# Reshaping a minibinder against a DJ-1/PfpI domain protein

Our target was a DJ-1/PfpI domain-containing protein from Mamiellales: MGGKQSKRRERTIAIVCTSADSMDGHATGAWLEEIATPYYALLDAGFAVDVVSVKGGKVPIDSASESGDFFTADCQKFYDDEDAKKALANAKALKGVKSGHYAGIYLAGGHGTCVDFLNNATLTRVIEETLAADKPVAADCHGPVALLACKKPNGDSILKGTNATCFTDAEETAVGLAEKVPVLLETEFKKLGAQFNGAADWTPNAVTDGKLVTGQNPASSKACVDAFLALLKK

Our starting point was this 76-residue minibinder: MTEKEKKALKRRYEAAVEVGRETGDSELALKAFRQAAQAYAHNIPGLDKEEFEKLKQEYLAELVERLEKIAEERAQ

A model of the two together, with the target as the first chain:
């Protein structure tokens, strides 16, 4: 009976979401596909999933992600799934998260992350601890904003010399928010010495370097979680 | 629609053409345009939706023709 708790911890992933529903007056939130796609990919691979948000409770969803070409099959599956909806409505609070409970951390995007992932000391600590324990971290779209404050044990940015991607400056301009975001992620990645790997706008792109996986945009959700799963199975 | 808004939609069309050139995937390029246009329209308050949709459909038709030519060029 004692091994069951140990195995559960080794098989639980945190999907961490923003709690912000506004960025400088612009209504926003988390991006639904970037929660839904990893949620099912991880469950299908036999992992338990905790939905976590910065404040806990209801995860605000960017309404742009709930319609049209952004509302994918996994998004529909998620909204038809009462357990998934309960997890989204009752997310665990980041403040109570212990990195030792998780086999890995998956950061969902959405412009809300620019508000409460950016320079978040608790999230920075959880990411640094997870990587230091040789466990994978993934971040997609705007979720990589959380990496800007993260350091290696030697004090260098975790992005220095690291192959990585994020929502590009071109994509930010394309959605009309380049003047609203507090930082341009690609610009900041390059400033910190990342080996930036950007693909064409809205095309799937996920980059693995060590235990860090980064995805460029919502279309990268599947590639990003698949790369993350590959690291979990090692 | 303002001239700024019209130029913005044109830039999204041009970016989608480049997706087609880089990937050789016409369906990906069409999706990229529809997604970029949708995100722009969602984020711009006061946009004339009827005029935007009309212009968007004109660009989609042009994009289909342009992607067909790109596909022919790649097959040579």
């Amino acid at each position: 009976m004692g091994g069951k708790q140990s195995k559960r911890r080794e098989r639980t992933i945190a999907i961490v979401c923003t709690s912000a529903d506004s960025m400088d007056g612009h209504a926003t939130g988390a991006w639904l596909e970037e929660i839904a796609t990893p949620y099912y990919a991880l469950l299908d691979a036999g992992f338990a999933v905790d939905v976590v948000s910065v404040k806990g409770g209801k995860v605000p969803i960017d309404s742009a992600s709930e319609s049209g070409d952004f509302f994918t099959a996994d998004c529909q599956k998620f909204y038809d799934d009462e357990d998934a909806k309960k997890a989204l409505a009752n997310a665990k609070a980041l403040k109570g998260v212990k990195s030792g409970h998780y086999a890995g951390i998956y950061l969902a995007g959405g412009h809300g992350t620019c508000v409460d992932f950016l320079n978040n000391a608790t999230l920075t600590r959880v990411i640094e601890e997870t990587l230091a324990a040789d466990k994978p971290v993934a971040a997609d779209c705007h979720g990589p904003v959380a990496l800007l404050a993260c350091k290696k044990p030697n004090g260098d940015s975790i992005l220095k010399g690291t192959n990585a991607t994020c929502f590009t400056d071109a994509e930010e301009t394309a959605v009309g928010l380049a003047e609203k975001v507090p930082v341009l992620l690609e610009t900041e990645f390059k400033k910190l010495g990342a080996q930036f790997n950007g693909a064409a706008d809205w095309t799937p792109n996920a980059v693995t370097d060590g235990k860090l996986v980064t995805g460029q945009n919502p279309a990268s959700s599947k590639a990003c979680v698949d790369a993350f799963l590959a690291l979990l199975k090692k | 629609m303002t001239e700024k808004e019209k130029k913005a939609l044109k830039r999204r069309y041009e970016a989608a053409v480049e997706v087609g050139r880089e990937t050789g995937d016409s369906e990906l390029a069409l999706k990229a345009f529809r997604q970029a246009a949708q995100a722009y329209a969602h984020n711009i308050p006061g946009l004339d939706k009827e005029e935007f949709e009309k212009l968007k459909q004109e660009y989609l038709a042009e994009l289909v023709e342009r992607l067909e030519k790109i596909a022919e060029e790649r097959a040579q």

The site on the target took in a stretch from D62 to F70, a patch formed by H26 and A174 to E179, and a loop from A199 to P204 bearing W202. The binder laid its second helix across this surface, with its first helix alongside.

Every structure and outcome here was a computer's prediction, with nothing measured at the bench. Each variant was built on the best design so far, the parent sequence, and compared with it.

## 1. V19A and A36P

We began with V19, in the first helix, which rested against the target's T203, and A36, in the second, which met its W202. With both mutated, predicted affinity improved greatly, and this became the parent sequence.

A19 only grazed the target, P36 lay against W202, and binder Q35 now reached that tryptophan too. Proline's compact ring may have suited the aromatic surface, or trimming residue 19 may have let the helices settle closer. The pair shared the credit.

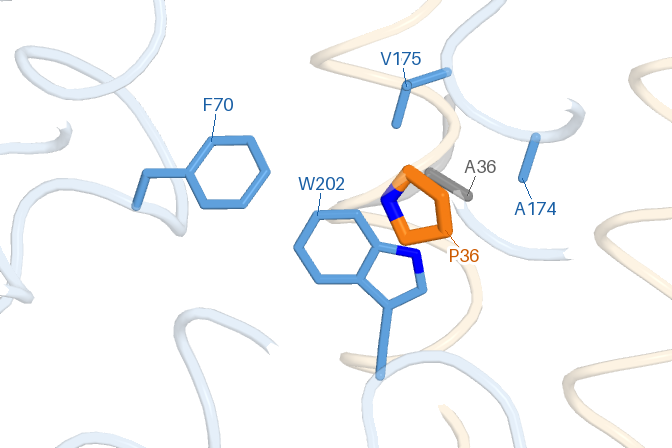
A36P near the target's F70, A174, V175 and W202, with the old side chain gray, the new one orange and target residues blue. Throughout, dashed lines are the polar contacts of just the one model drawn; the discussion ignores those that don't recur across predictions.

## 2. P36Y and H42Y

P36 touched the target's W202, while H42, farther along the helix, hydrogen-bonded to its S63 and touched A64. The double tyrosine variant gave a large predicted loss, and we kept the parent sequence.

No reliable binding arrangement emerged, so the new contacts were unknown. Crowding by the larger rings was only a guess.

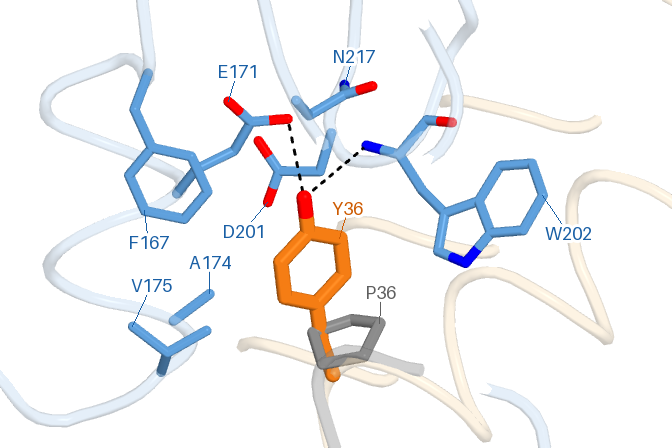
P36Y with the target's E171, A174, V175 and W202 among the residues drawn.

## 3. L28I and A61P

L28, in the second helix, leaned on the target's T203 and P204; A61, in the third, made no consistent contact. For this variant, binding was expected to be stronger, and both mutations went forward.

I28 kept the same partners and P61 stayed off the target. Binder T23 gained contact with T203, while binder R34 lost its salt bridge to the target's D69. Isoleucine's branching may have improved the fit, but an indirect effect of the proline remained possible.

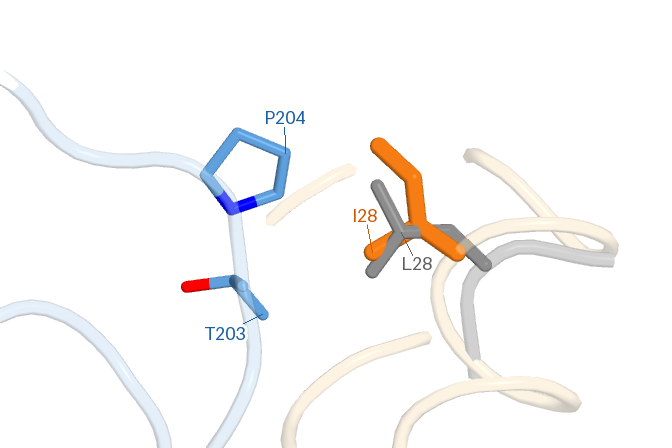
L28I beside the target's T203 and P204.

## 4. Q35M and P36V

Q35 hydrogen-bonded to the target's D69 backbone and W202, and touched F70; P36 also lay against W202. Predicted affinity was greatly diminished, so the parent sequence stood.

M35 kept the packing without the hydrogen bonds, and V36 touched both W202 and the target's A174. Binder R12 traded a salt bridge with the target's D201 for backbone hydrogen bonds at T173 and A174. That rearrangement suggested an altered seating, though either mutation could have caused it.

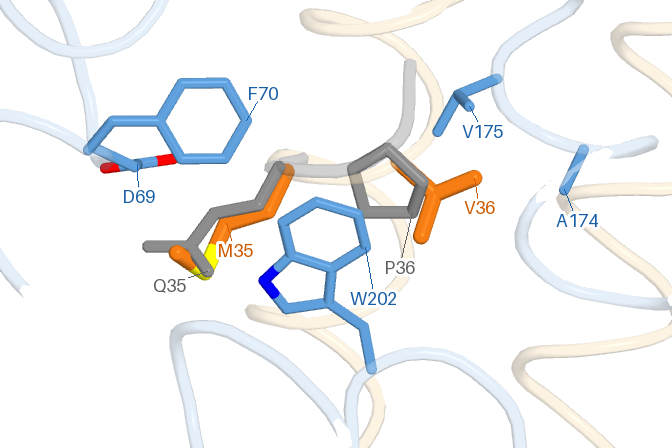
Q35M and P36V among the target's D69, F70, A174, V175 and W202.

## 5. R12I

R12, in the first helix, touched the target's A174 and formed a salt bridge with D201. The isoleucine binder was predicted to be the stronger one and became the parent sequence.

I12 kept the A174 contact. The salt bridge went, as did binder Q35's hydrogen bond to W202. Exposed salt bridges often contribute little, and a short hydrophobic side chain probably suited alanine's methyl group better.

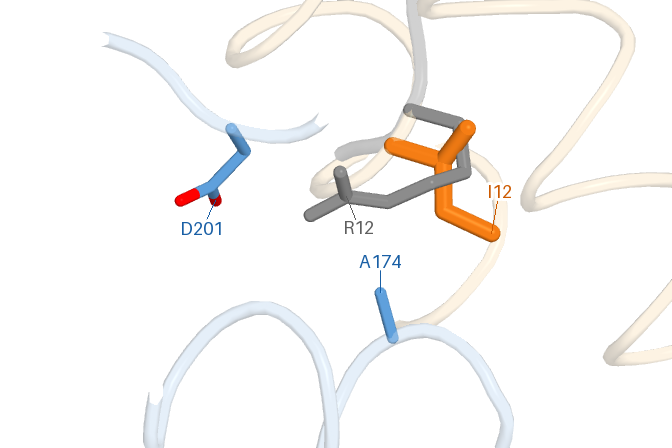
R12I near the target's A174 and D201.

## 6. K4E and I12E

In the first helix, K4 brushed the target's E179 and I12 sat against its A174. Once both became glutamate, binding was predicted to weaken sharply, and we set the variant aside.

Neither glutamate held a lasting contact. Repulsion from the target's acidic E179 and D201 was plausible, as was the cost of losing the hydrophobic contact at A174.

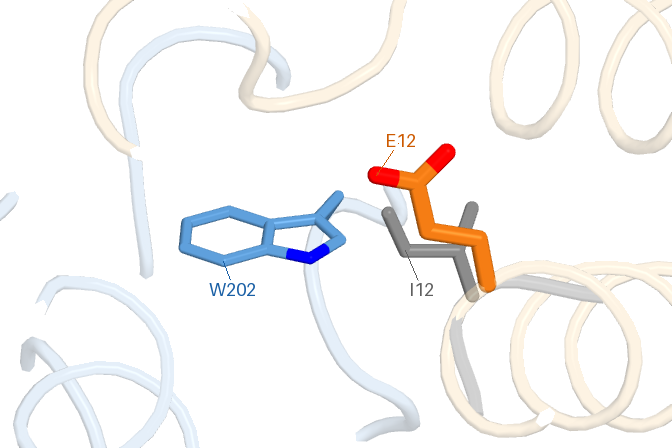
I12E with the target's W202, the old binder overlaid on the new pose.

## 7. Q35K and R66E

Q35 hydrogen-bonded to the target's D69 backbone and touched F70 and W202; R66, in the third helix, had no regular partner on the target. Here predicted affinity was maintained, and the parent sequence stayed.

K35 still lay against D69 and F70, without the hydrogen bond or the W202 contact, while E66 remained uninvolved. Those lost interactions seemed dispensable, unless something such as lysine's charge near D69 compensated.

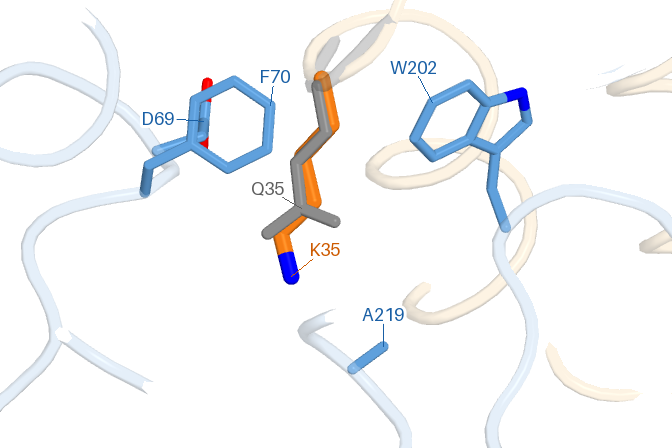
Q35K near the target's D69, F70, W202 and A219.

## 8. K4R

K4 made only glancing contact with the target's E179. The arginine variant came out at predicted parity and was not adopted.

R4 did form a salt bridge with E179. At the rim of the interface, competition from water probably left that pairing worth little.

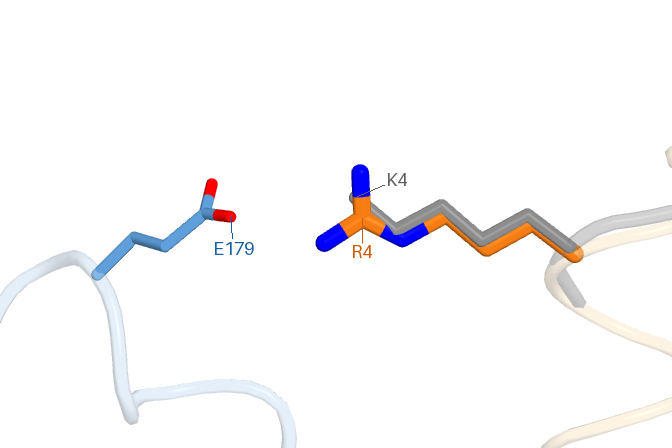
K4R beside the target's E179.

## 9. A19F and P36Y

A19 skimmed the target's A200, D201 and T203, and P36 met W202. With both aromatic, binding was expected to be much weaker, so neither mutation was kept.

F19 pressed against W202 and T203, and Y36 reached the target's V175 and hydrogen-bonded to E171 while still touching W202. Meanwhile binder E22 lost its packing against A200, and binder T23 and I28 left T203. The added bulk seemed to displace the target loop's existing partners.

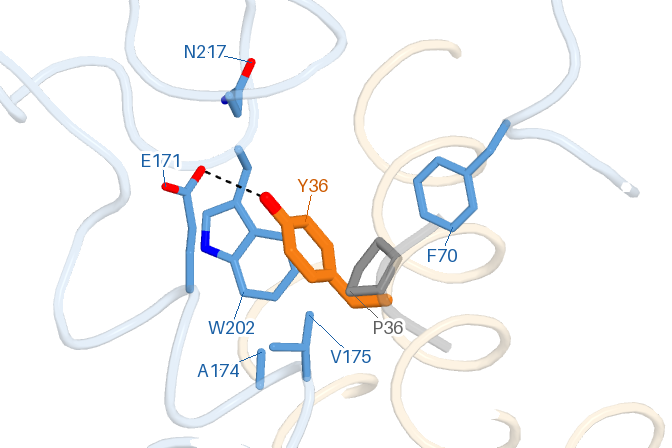
P36Y with the target's F70, E171, V175 and W202 among its surroundings.

## 10. E22A and A32M

E22, in the first helix, touched the target's A200 and hydrogen-bonded to its backbone; A32, in the second, lay against W202. Predicted affinity fell far below that of the parent sequence, which we retained.

A22 lost touch with the target, while M32 spread along its loop from A200 to T203. Binder T23 came away from T203, and I28 from P204. Methionine may have wedged the loop away, or the missing hydrogen bond may have loosened it.

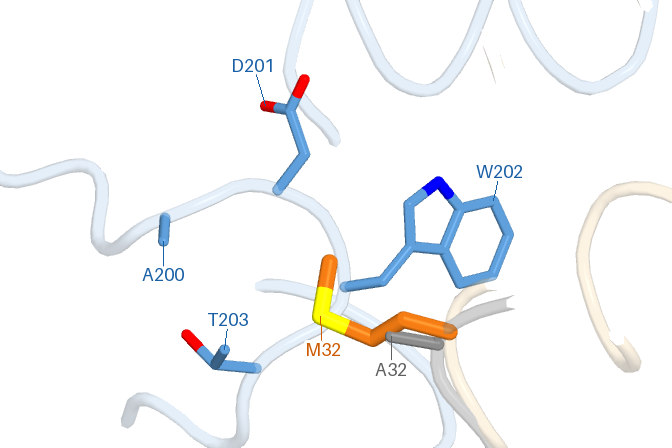
A32M along the target's A200, D201, W202 and T203.

## 11. I44L

I44, in the loop after the second helix, rested on the target's G176. The leucine binder was comparable in predicted affinity, so the parent sequence stayed.

L44 made the same contact. Glycine has no side chain, and its exposed backbone apparently accommodated either isomer.

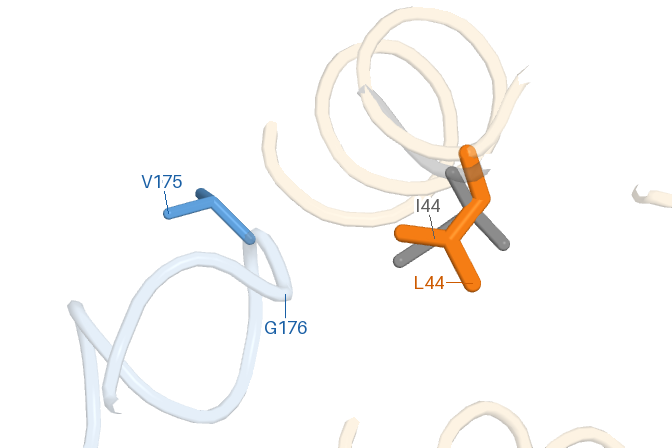
I44L near the target's V175 and G176.

## 12. K4R and R34K

K4 lightly touched the target's E179, and R34, in the second helix, lay against its D69. With these basic residues swapped, binding was predicted to stay about the same, and neither mutation went forward.

R4 again formed its salt bridge, and K34 kept the D69 contact. Both positions seemed content with either long, positive side chain.

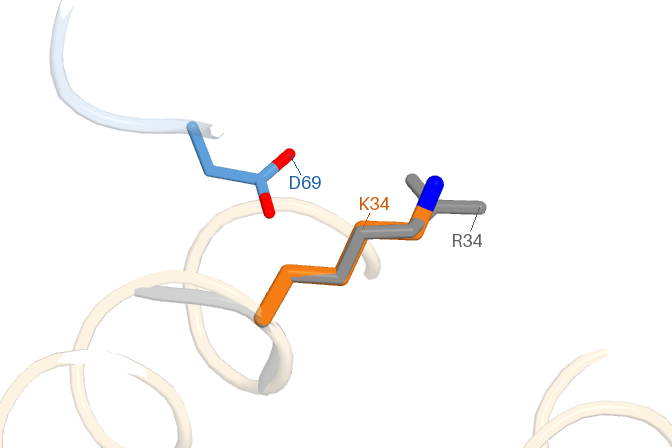
R34K beside the target's D69.

## 13. Q38R

Q38, in the second helix, hydrogen-bonded to the target's backbone at A64, S67 and D69, and touched G68 and F70. With arginine there, predicted affinity worsened, and we kept the parent sequence.

R38 bonded to S67 and touched D69 and F70, but the backbone bonds to A64 and D69 were gone. Glutamine's amide can both donate and accept hydrogen bonds, so it probably matched this stretch better than the longer, donor-only arginine.

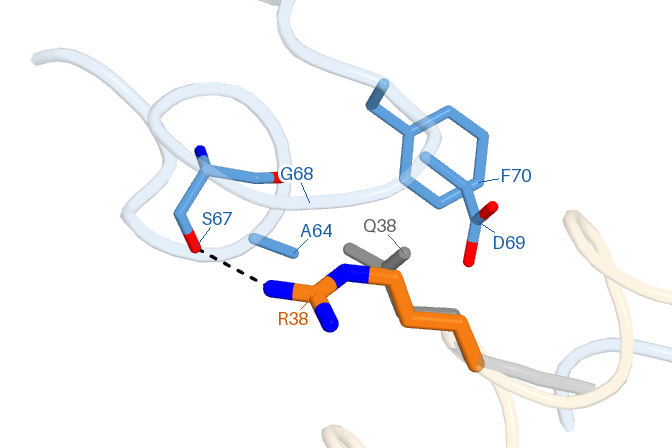
Q38R among the target's A64, S67, G68, D69 and F70.

## 14. Q35I and H42M

Q35 hydrogen-bonded to the target's D69 backbone and touched F70 and W202, while H42 bonded to S63 and touched A64. This variant brought a steep predicted loss and was dropped.

I35 kept its packing, M42 touched only A64, and neither made hydrogen bonds. Since the Q35K variant had tolerated losing the D69 bond, suspicion fell on the missing S63 bond or on isoleucine's branched, nonpolar side chain, with neither tested alone.

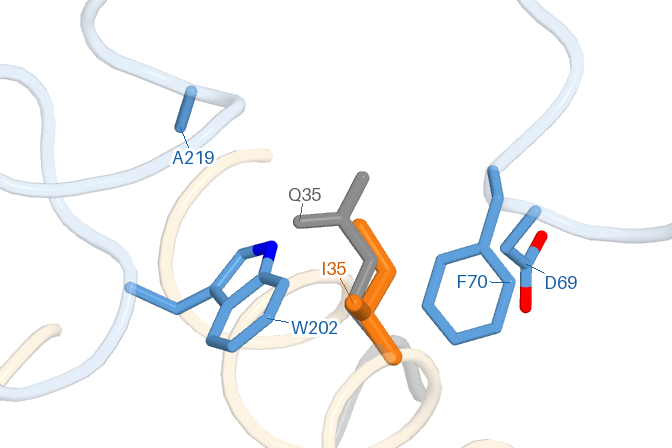
Q35I near the target's D69, F70, W202 and A219.

## 15. E22Q and N43L

E22 hydrogen-bonded to the target's A200 backbone. N43, late in the second helix, bonded to the target's H26 and V175 backbone, and touched L177. Binding was expected to be far weaker for this pair, leaving the parent sequence in place.

Q22 preserved the A200 contacts, whereas L43 merely touched H26. The loss of asparagine's hydrogen bonds was the likelier cause, although removing the charge at 22 could have contributed.

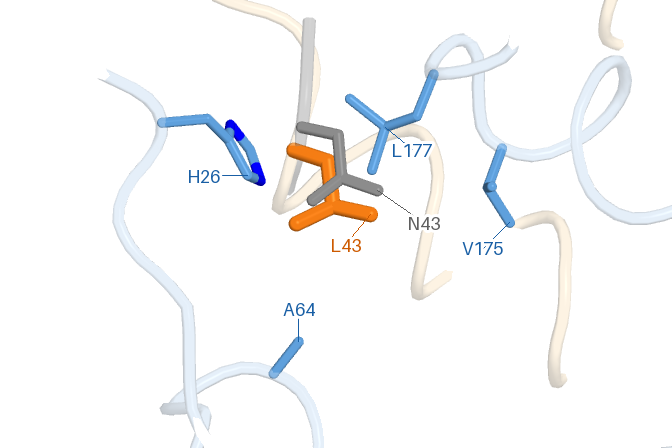
N43L among the target's H26, A64, V175 and L177.

## 16. P36K and Y40F

P36 lay against the target's W202, and Y40, a helical turn later, covered its V175 and G176. Predicted affinity dropped markedly, and the variant was not kept.

K36 still touched W202, but F40 reached only G176. Binder H42 lost its hydrogen bond to the target's S63, while binder Q35 regained one to W202. A long, charged residue at 36 may have shifted the helix, though the lost tyrosine hydroxyl could also have mattered.

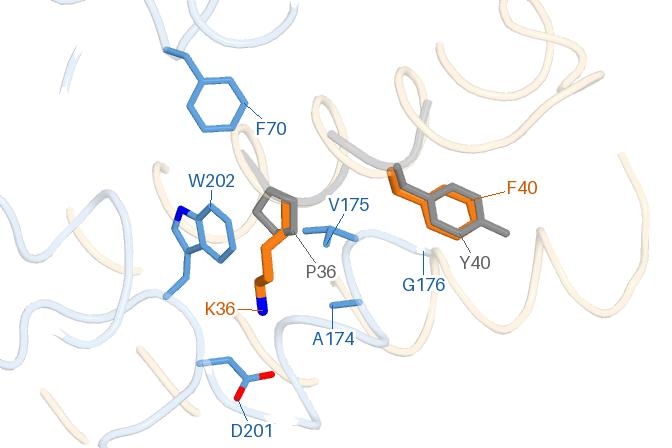
Y40F and P36K near the target's F70, A174, V175, G176, D201 and W202.

## What this target wanted from a binder

The best design was variant 5, carrying R12I, V19A, L28I, A36P and A61P. It had a confidently modelled interface and was predicted to bind far better than the start.

Its sequence was: MTEKEKKALKRIYEAAVEAGRETGDSEIALKAFRQPAQAYAHNIPGLDKEEFEKLKQEYLPELVERLEKIAEERAQ

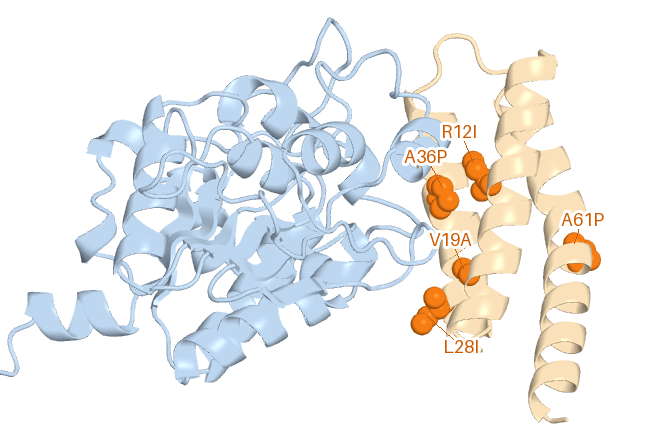
The final complex, with the target pale blue, the binder pale orange and side chains that differ from the start as orange spheres.

The predictions favored an interface carried by the second helix, with compact side chains facing the target's W202 loop: P36 and A32 against the tryptophan, A19 nearby, and I28 on T203 and P204. Every variant that replaced P36 or enlarged A19 or A32 fared much worse, though each carried another mutation. At binder position 12, hydrophobic isoleucine against the target's A174 was preferred to arginine.

Elsewhere, the predictions favored polar side chains with well-placed hydrogen bonds. The clearest case was binder Q38 against the target's backbone at A64, S67 and D69. Paired mutations gave less direct support to binder H42 at the target's S63, N43 at H26 and V175, and E22 at A200, as well as to Y40 covering V175 and G176.

Binder positions 4 and 34 accepted lysine or arginine, 44 accepted leucine, and 35 tolerated lysine. The changes to avoid, by these predictions, were extra bulk around W202, glutamates together at 4 and 12, and nonpolar replacements for the hydrogen-bonding residues late in the second helix. A new salt bridge or broader contact was not in itself enough to improve predicted binding.